# Editing an antibody Fv against an actinomycete carrier domain protein

The target is a carrier domain-containing protein from Actinomycetes, possibly a single domain of it.

Target sequence: MPDRASLTAFVTDSLAEFGAEPGLITPDATFEDLEIDSLDLVELGQAVKRRYGIQVRPKDMDGVKTVGEALDVICRTAGI

Starting Fv: VH: QVQLQESGPGLVKPSETLSLTCTVSGFLVEDYFLHWVRQAPGKGLEWLGVIFLGDSTHYNTPFTSRLTISVDTSKNQFSLKLSSVTAADTAVYYCARQDAGPIEHWGQGTLVTVSS VL: EIVLTQSPDFQSVTPKEKVTITCRASQSVRKKLHWYQQKPDQSPKLLIKHASTLQSGIPSRFSGSGSGTDFTLTINSLEAEDAATYYCQQSTESLWTFGQGTKLEIK

Predicted complex (target, then binder):
């Protein structure tokens, strides 16, 4: 099970792989501004599941608007 | 090694159902968005649809009444059924896996001919 | 439905020349635009993702640019092995489409 810092690094790297500008990826950044759509967020959840075994369902990402909110959802799901 | 392989009959009669299976290795079908794309001889690529198990399936508009994409997790396969085929459905059919937006991994393709 | 129109449909090119292929979308696809190469009797191969990101293993003579509706694929010093058909593809949320293709031949 990762700590929050390693999870943040993985999510940041994943968002860059999905086309987000690396220098703009901050907790305050919105997925709209990063050009990350709802399908990308589902893929992010799957990447997290594959890497750490954390069960992030597509519904768990509904309504998530910022990078920080996504990290909060993933951390709550993992109990960290 | 990520691999995708199409299989099924190469010849289908008009009005019948075209049925193909994609067998994959190196990943689980439930973990990815999975696509079918076809290419008529001498023509361009045409997206048919996508499936993600436990969420959504989307079909290209001309195919919504004829196309079914499904997943069999026990066999680690996904499949395509296209009903009421005509000669216009003659094409090479590809299965494919989405990676971080676009399609990074393609099957080798299988030609299906629709002929009497 | 988002229509992608490539230009030109066909181009005969000389090795070492710079080649430019365009893709125009009927409405904005932001940066959700990808480029594929297909050689005869082969599966497509991803070249460029997200308008401008070079796929791992693809030679640096390939580059992509654009955002919104107008996109360009550039081959900066054409090699004989680059003779192929090139497709743009958009991956916005609901329905994917491909451009009609651009065939490059060596002359």
């Amino acid at each position: 099970m990762p700590d929050r810092a390693s999870l943040t690094a993985f999510v940041t790297d994943s968002l860059a792989e999905f086309g987000a500008e690396p220098g703009l990826i901050t907790p305050d950044a919105t997925f709209e501004d990063l050009e990350i759509d709802s399908l990308d967020l589902v893929e992010l959840g799957q990447a997290v599941k594959r890497r750490y075994g954390i069960q992030v369902r597509p519904k768990d990402m509904d309504g998530v608007k910022t990078v920080g909110e996504a990290l909060d959802v993933i951390c709550r799901t993992a109990g960290i | 090694q990520v691999q995708l392989q199409e299989s099924g009959p190469g010849l289908v009669k008009p009005s019948e159902t075209l049925s193909l299976t994609c067998t994959v290795s190196g990943f689980l079908v439930e973990d990815y968005f999975l696509h079918w794309v076809r290419q008529a001889p001498g023509k361009g690529l045409e997206w048919l649809g996508v499936i993600f198990l436990g969420d959504s399936t989307h079909y290209n508009t001309p195919f919504t009444s004829r196309l079914t994409i499904s997943v069999d997790t026990s066999k680690n396969q996904f499949s395509l059924k296209l009903s009421s085929v005509t000669a216009a459905d003659t094409a090479v059919y590809y299965c494919a896996r989405q990676d971080a937006g676009p399609i990074e991994h393609w099957g080798q393709g299988t030609l299906v001919t629709v002929s009497s | 439905e988002i229509v992608l129109t490539q230009s030109p449909d066909f181009q005969s090119v000389t090795p070492k020349e710079k080649v430019t292929i365009t893709c125009r979308a009927s409405q904005s696809v932001r940066k959700k635009l990808h480029w594929y190469q297909q050689k005869p009797d082969q599966s497509p191969k991803l070249l460029i993702k997200h308008a401008s990101t070079l796929q791992s293993g693809i030679p640096s003579r390939f580059s992509g640019s654009g955002s919104g509706t107008d996109f360009t694929l550039t081959i900066n010093s054409l090699e004989a092995e680059d003779a192929a058909t090139y497709y743009c593809q958009q991956s916005t949320e609901s329905l994917w489409t491909f451009g009609q293709g651009t065939k490059l031949e060596i002359k």

The site is largely helical and acidic. Helices supply E17, E32, D40 and E43, nonpolar F18, L39, V42 and P58, polar Q46, and basic K49 and R50. Loops add G19, E35 and D37.

Binder residues carry H: (heavy chain) or L: (light chain), target residues have no prefix, and numbering is sequential along each chain. All structures and outcomes are computed, not measured. Each variant is compared with the reference, the best design so far.

## 1. L:R30G/L:S94T

Under L:R30G/L:S94T, predicted affinity holds steady. In CDR-L1, L:R30 forms a salt bridge with E32, hydrogen-bonds to its backbone and rests against E35, whereas glycine only grazes E35. In CDR-L3, L:T94 gains a marginal contact with L39. The starting design remains the reference.

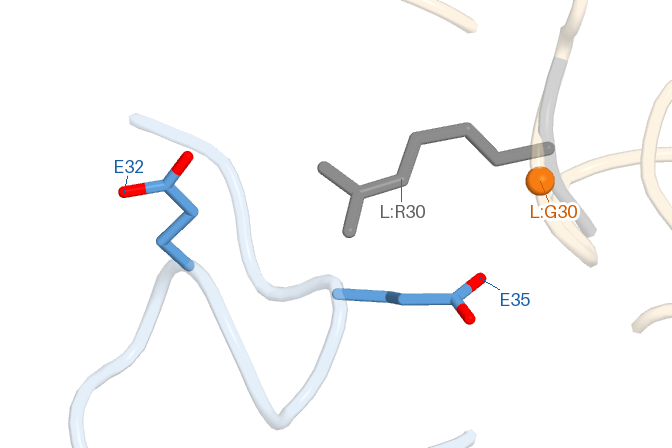
L:R30G near E32 and E35, with the old side chain gray, the new one orange and target residues blue. These views use one predicted model apiece and draw its polar contacts as dashes; the discussion ignores those that don't recur across predictions.

## 2. L:R30S

In the model, L:R30S renders the binder no more or less sticky. Serine gives up the bonds to E32, and the L:K31 backbone loses its hydrogen bond to E35. These interactions appear dispensable, perhaps because water competes for them.

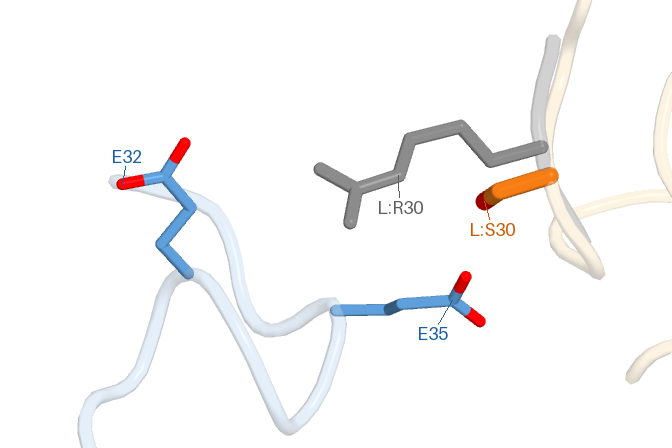
L:R30S with target E32 and E35.

## 3. L:K31Y

The L:K31Y substitution greatly reduces predicted affinity. The CDR-L1 lysine bonds to E35 through its backbone, and the variant cannot be placed reliably. Lost positive charge or added bulk may be responsible, but the contacts do not settle this.

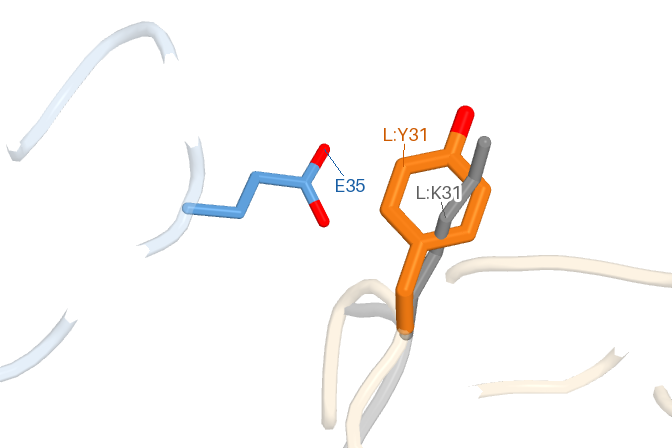
L:K31Y laid onto the reference pose, with target E35.

## 4. L:R30E

The L:R30E variant shows essentially unchanged predicted binding. Glutamate lies against the like-charged E35 and no longer bonds to E32. The L:K31 bond to E35 and the L:K49 salt bridge to E17 also disappear. The position thus seems to tolerate even charge reversal.

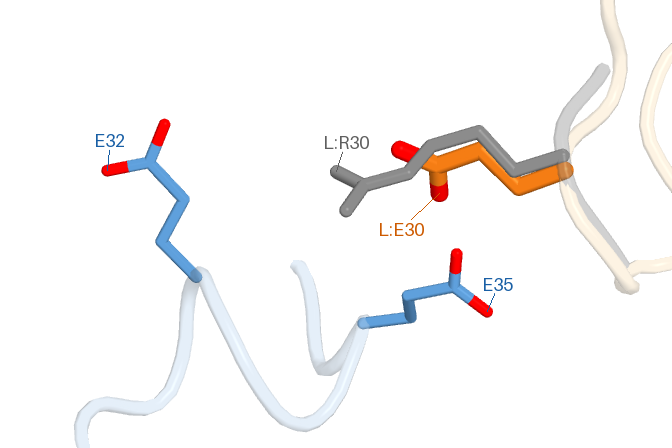
L:R30E with target E32 and E35.

## 5. H:Y32E/H:A100I

H:Y32E/H:A100I merits a look because it impairs predicted binding. In CDR-H1, glutamate replaces tyrosine's hydrogen bond and packing at R50 with a salt bridge. In CDR-H3, isoleucine contacts F18 and A47 but loses alanine's E17 contact and backbone hydrogen bond to E43. The binder shifts, and H:F52 leaves V42 and Q46 for L39. Either edit could be responsible.

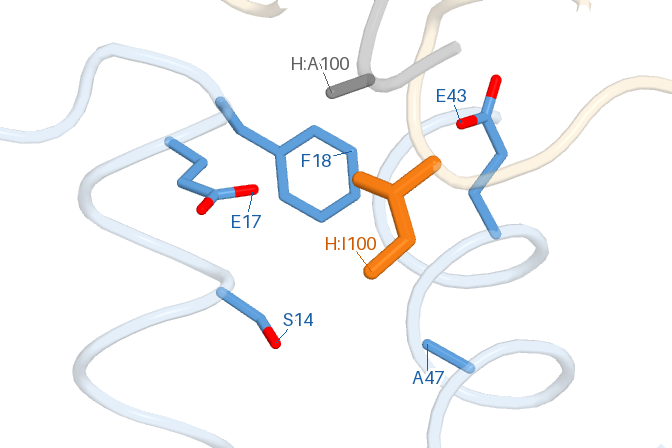
H:A100I among target S14, E17, F18, E43 and A47.

## 6. H:F33H

Under H:F33H, predicted affinity drops sharply. This CDR-H1 phenylalanine lies across L39, V42 and E43, and histidine yields no dependable binding geometry. A smaller, more polar ring probably suits the nonpolar L39 and V42 surface poorly.

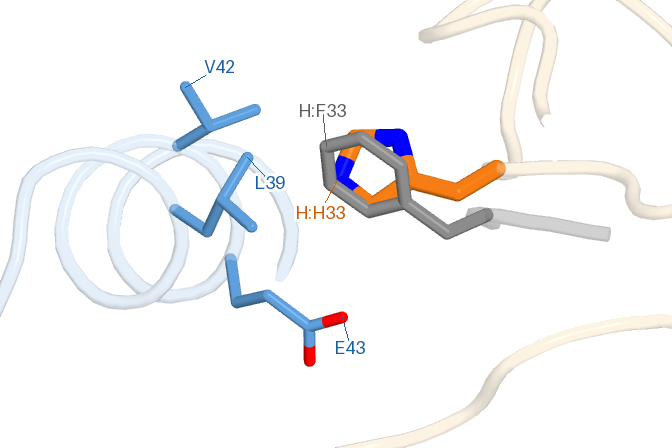
H:F33H with target L39, V42 and E43.

## 7. H:E104K

In the model, H:E104K renders the binder stickier, and the variant becomes the reference. Neither residue at this CDR-H3 position contacts the target steadily. Elsewhere, H:F52 reaches P58, L:K49 replaces L:H50 in bonding to the E17 backbone, and L:R30 loses its salt bridge. The gain may reflect longer-range attraction to the acidic target.

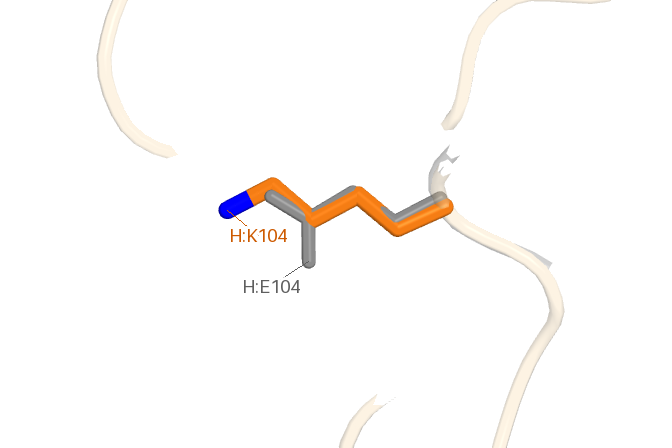
H:E104K, with no target residue close enough to draw.

## 8. L:K49P/L:H50W

The L:K49P/L:H50W substitutions greatly reduce predicted affinity. Proline removes the framework lysine's salt bridge and hydrogen bond to E17. Tryptophan in CDR-L2 still covers F18 and G19 but bonds to the backbone of E17 instead of F18. The H:Y32 hydrogen bond to R50 and L:K32 packing against D37 are lost. Proline may also distort the backbone, though neither edit is isolated.

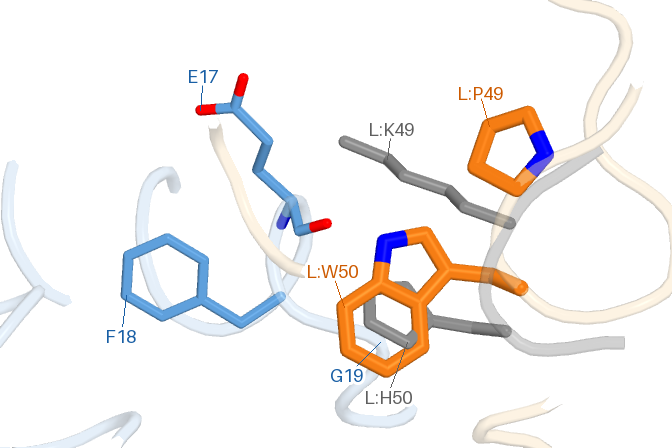
L:K49P/L:H50W with target E17, F18 and G19.

## 9. L:H50N

The L:H50N variant shows poorer predicted binding. Asparagine keeps the hydrogen bond to the F18 backbone but not the packing against F18 and G19, and L:K32 comes away from D37. The histidine ring therefore seems to supply useful surface contact.

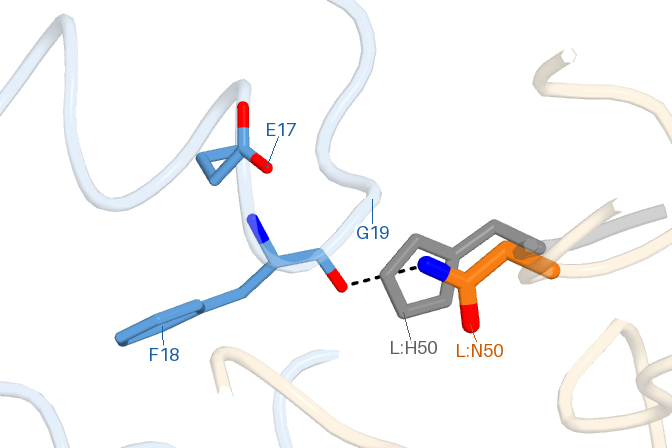
L:H50N with target E17, F18 and G19.

## 10. H:S56D/H:P102A

H:S56D/H:P102A merits a look because it improves predicted binding, and both edits join the reference. Neither position, in CDR-H2 and CDR-H3 respectively, has a steady target contact before or after. However, H:L53 now meets V42 and Q46, H:F52 moves from Q46 and P58 to L39, and H:D55 leaves P58. Indirect repacking of CDR-H2 may explain the gain, which cannot be assigned to either edit.

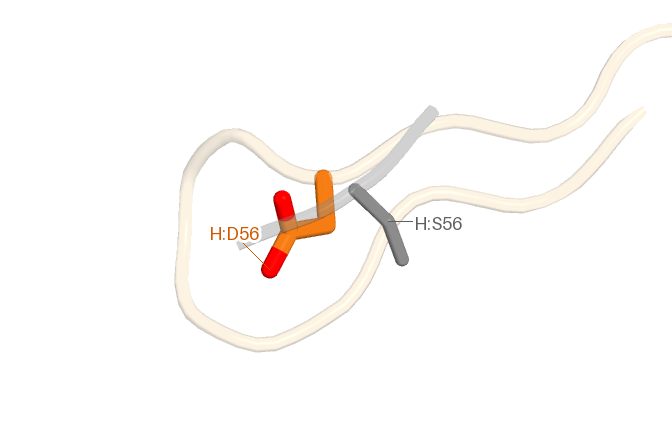
H:S56D, with no target residue close enough to draw.

## 11. H:Y32F/H:A100V

Under H:Y32F/H:A100V, predicted affinity goes down. Phenylalanine still rests against R50 but lacks the hydroxyl to bond with it. Valine retains alanine's contacts with E17, F18 and E43, while L:K49 loses its bonds to E17. The missing hydroxyl, the added bulk or both could account for the decline.

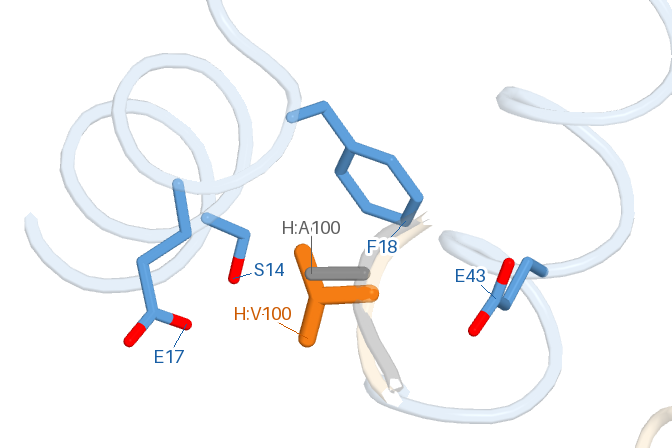
H:A100V among target S14, E17, F18 and E43.

## 12. H:Y32R

In the model, H:Y32R renders the binder less sticky. Arginine stays against R50 but replaces a hydrogen bond with a probably repulsive positive charge. H:L53 also loses V42 and Q46, and H:F52 returns from L39 to Q46.

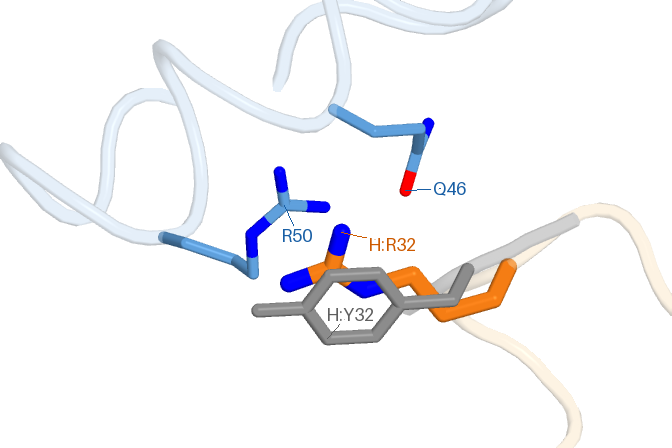
H:Y32R with target Q46 and R50.

## 13. H:E30S/H:F33G

The H:E30S/H:F33G substitutions greatly reduce predicted affinity. H:E30 and its serine replacement only skim the target. Glycine removes the ring covering L39, V42, E43 and Q46, while H:F52 loses L39 and H:L53 loses V42. Given the H:F33H result, the missing ring is the likelier cause.

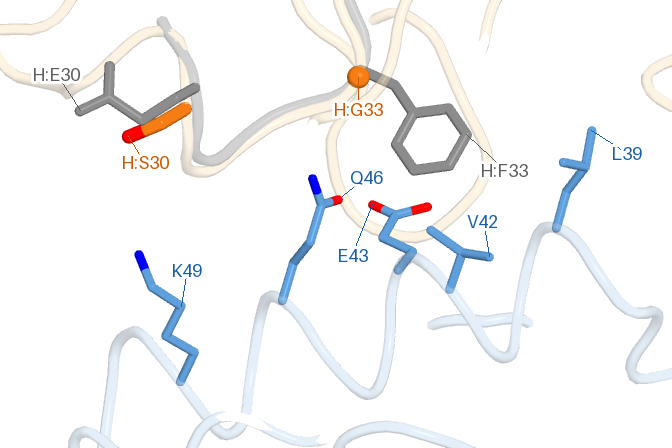
H:E30S/H:F33G with target L39, V42, E43, Q46 and K49.

## 14. H:D55T/L:E93G

The H:D55T/L:E93G variant shows better predicted binding and becomes the reference. In CDR-L3, L:E93 holds a negative charge near D37, whereas glycine just brushes D37 and L39. Neither H:D55 nor H:T55 contacts the target steadily. Relief of repulsion is plausible, but both edits remove an acid, so either may contribute.

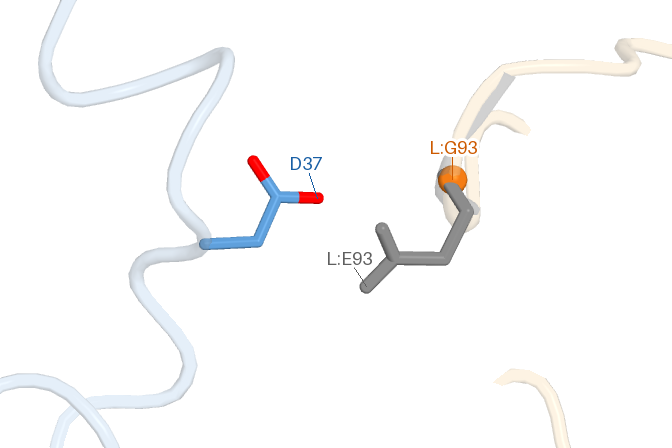
L:E93G with target D37.

## 15. L:R30N/L:S91E

L:R30N/L:S91E merits a look because it hardly moves predicted binding. Asparagine keeps arginine's contact with E35 without its bonds to E32. In CDR-L3, a serine grazing D37 becomes a glutamate near D40. The contacts do not explain why this like-charge pairing is tolerated.

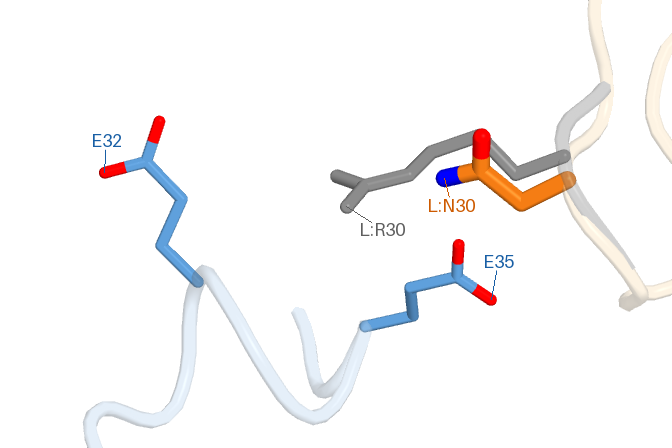
L:R30N with target E32 and E35.

## 16. H:D56T/L:S94T

Under H:D56T/L:S94T, predicted affinity holds steady. The heavy-chain position still has no persistent contact, and L:T94 meets L39 as lightly as serine does. The aspartate introduced earlier thus appears nonessential, although it stays in the reference.

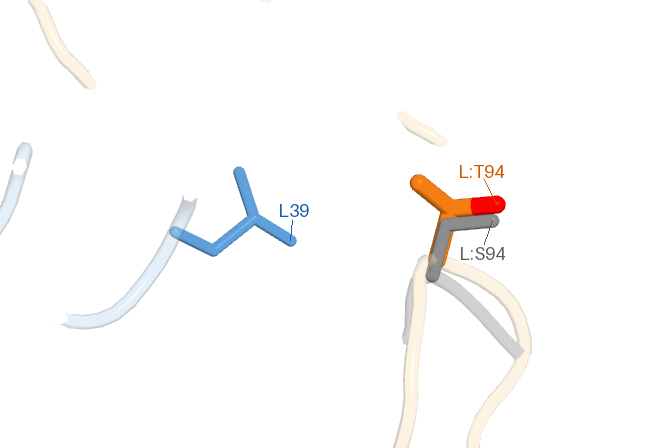
L:S94T with target L39.

## 17. H:H58F/L:R30Y

In the model, H:H58F/L:R30Y leaves the binder about as sticky as before. Phenylalanine in CDR-H2 turns a glancing contact with L39 into packing. Tyrosine lies against E35 but gives up arginine's bonds to E32. The effects may be small or may cancel.

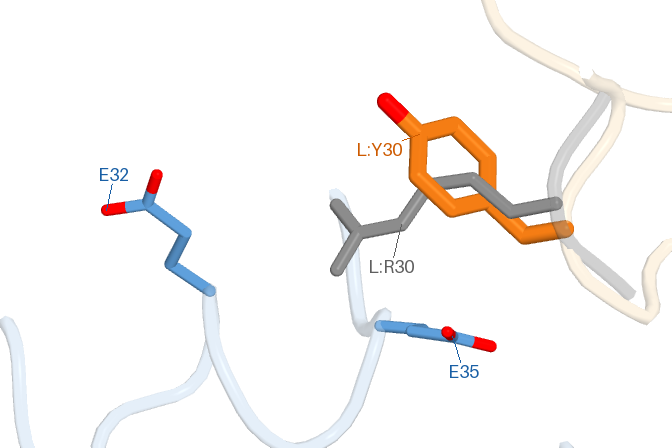
L:R30Y with target E32 and E35.

## 18. H:H58F/L:T92L

The H:H58F/L:T92L substitutions are neutral for predicted affinity. H:F58 again settles against L39, while neither L:T92 nor L:L92 in CDR-L3 engages the target. Extra packing seems to add little, perhaps because H:F33 and H:F52 already cover L39.

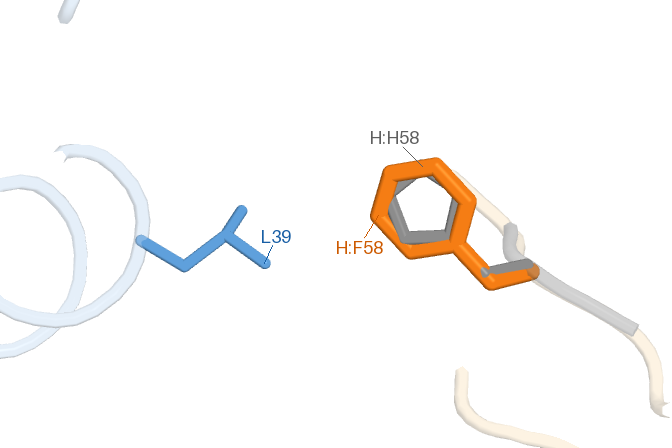
H:H58F with target L39.

## The best design and what the target favors

Variant 14 is the best design, with predicted binding far better than the start. It carries H:D55T/H:S56D/H:P102A/H:E104K/L:E93G.

Final Fv: VH: QVQLQESGPGLVKPSETLSLTCTVSGFLVEDYFLHWVRQAPGKGLEWLGVIFLGTDTHYNTPFTSRLTISVDTSKNQFSLKLSSVTAADTAVYYCARQDAGAIKHWGQGTLVTVSS VL: EIVLTQSPDFQSVTPKEKVTITCRASQSVRKKLHWYQQKPDQSPKLLIKHASTLQSGIPSRFSGSGSGTDFTLTINSLEAEDAATYYCQQSTGSLWTFGQGTKLEIK

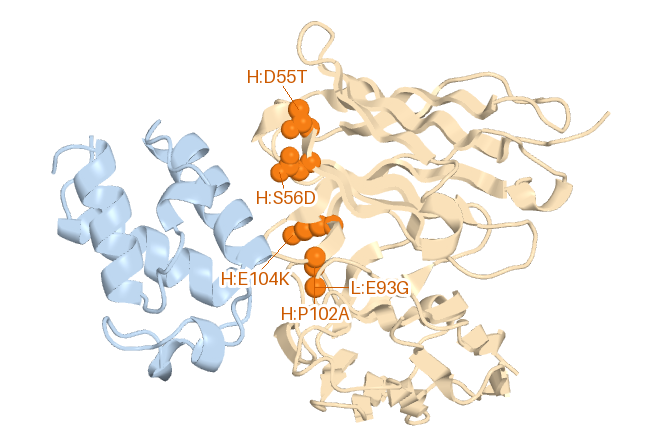
The final complex, with the target pale blue, the binder pale orange and side chains that differ from the start as orange spheres.

The predictions favor a nonpolar center, with phenylalanine at H:33 supported by H:F52 and H:L53 over L39, V42 and Q46. Around it, they favor tyrosine at H:32 to pack and bond with R50, histidine at L:50 against F18 and G19, and lysine over tyrosine at L:31. Lysine at L:49 beside E17 and a small alanine at H:100 also appear preferable, though that evidence comes only from paired edits. The modelled interface further pairs H:D31 with K49, L:K32 with D40, and H:Q98 and H:G101 with E43, none of them tested by an edit.

The predicted gains come from outside this core, mostly in variants that reduce negative charge. That trend depends on position, since some added acids are tolerated and L:30 accepts varied side chains. The predictions argue against shrinking the rings at H:33 and L:50, making H:33 polar, or placing a positive charge at H:32 beside R50.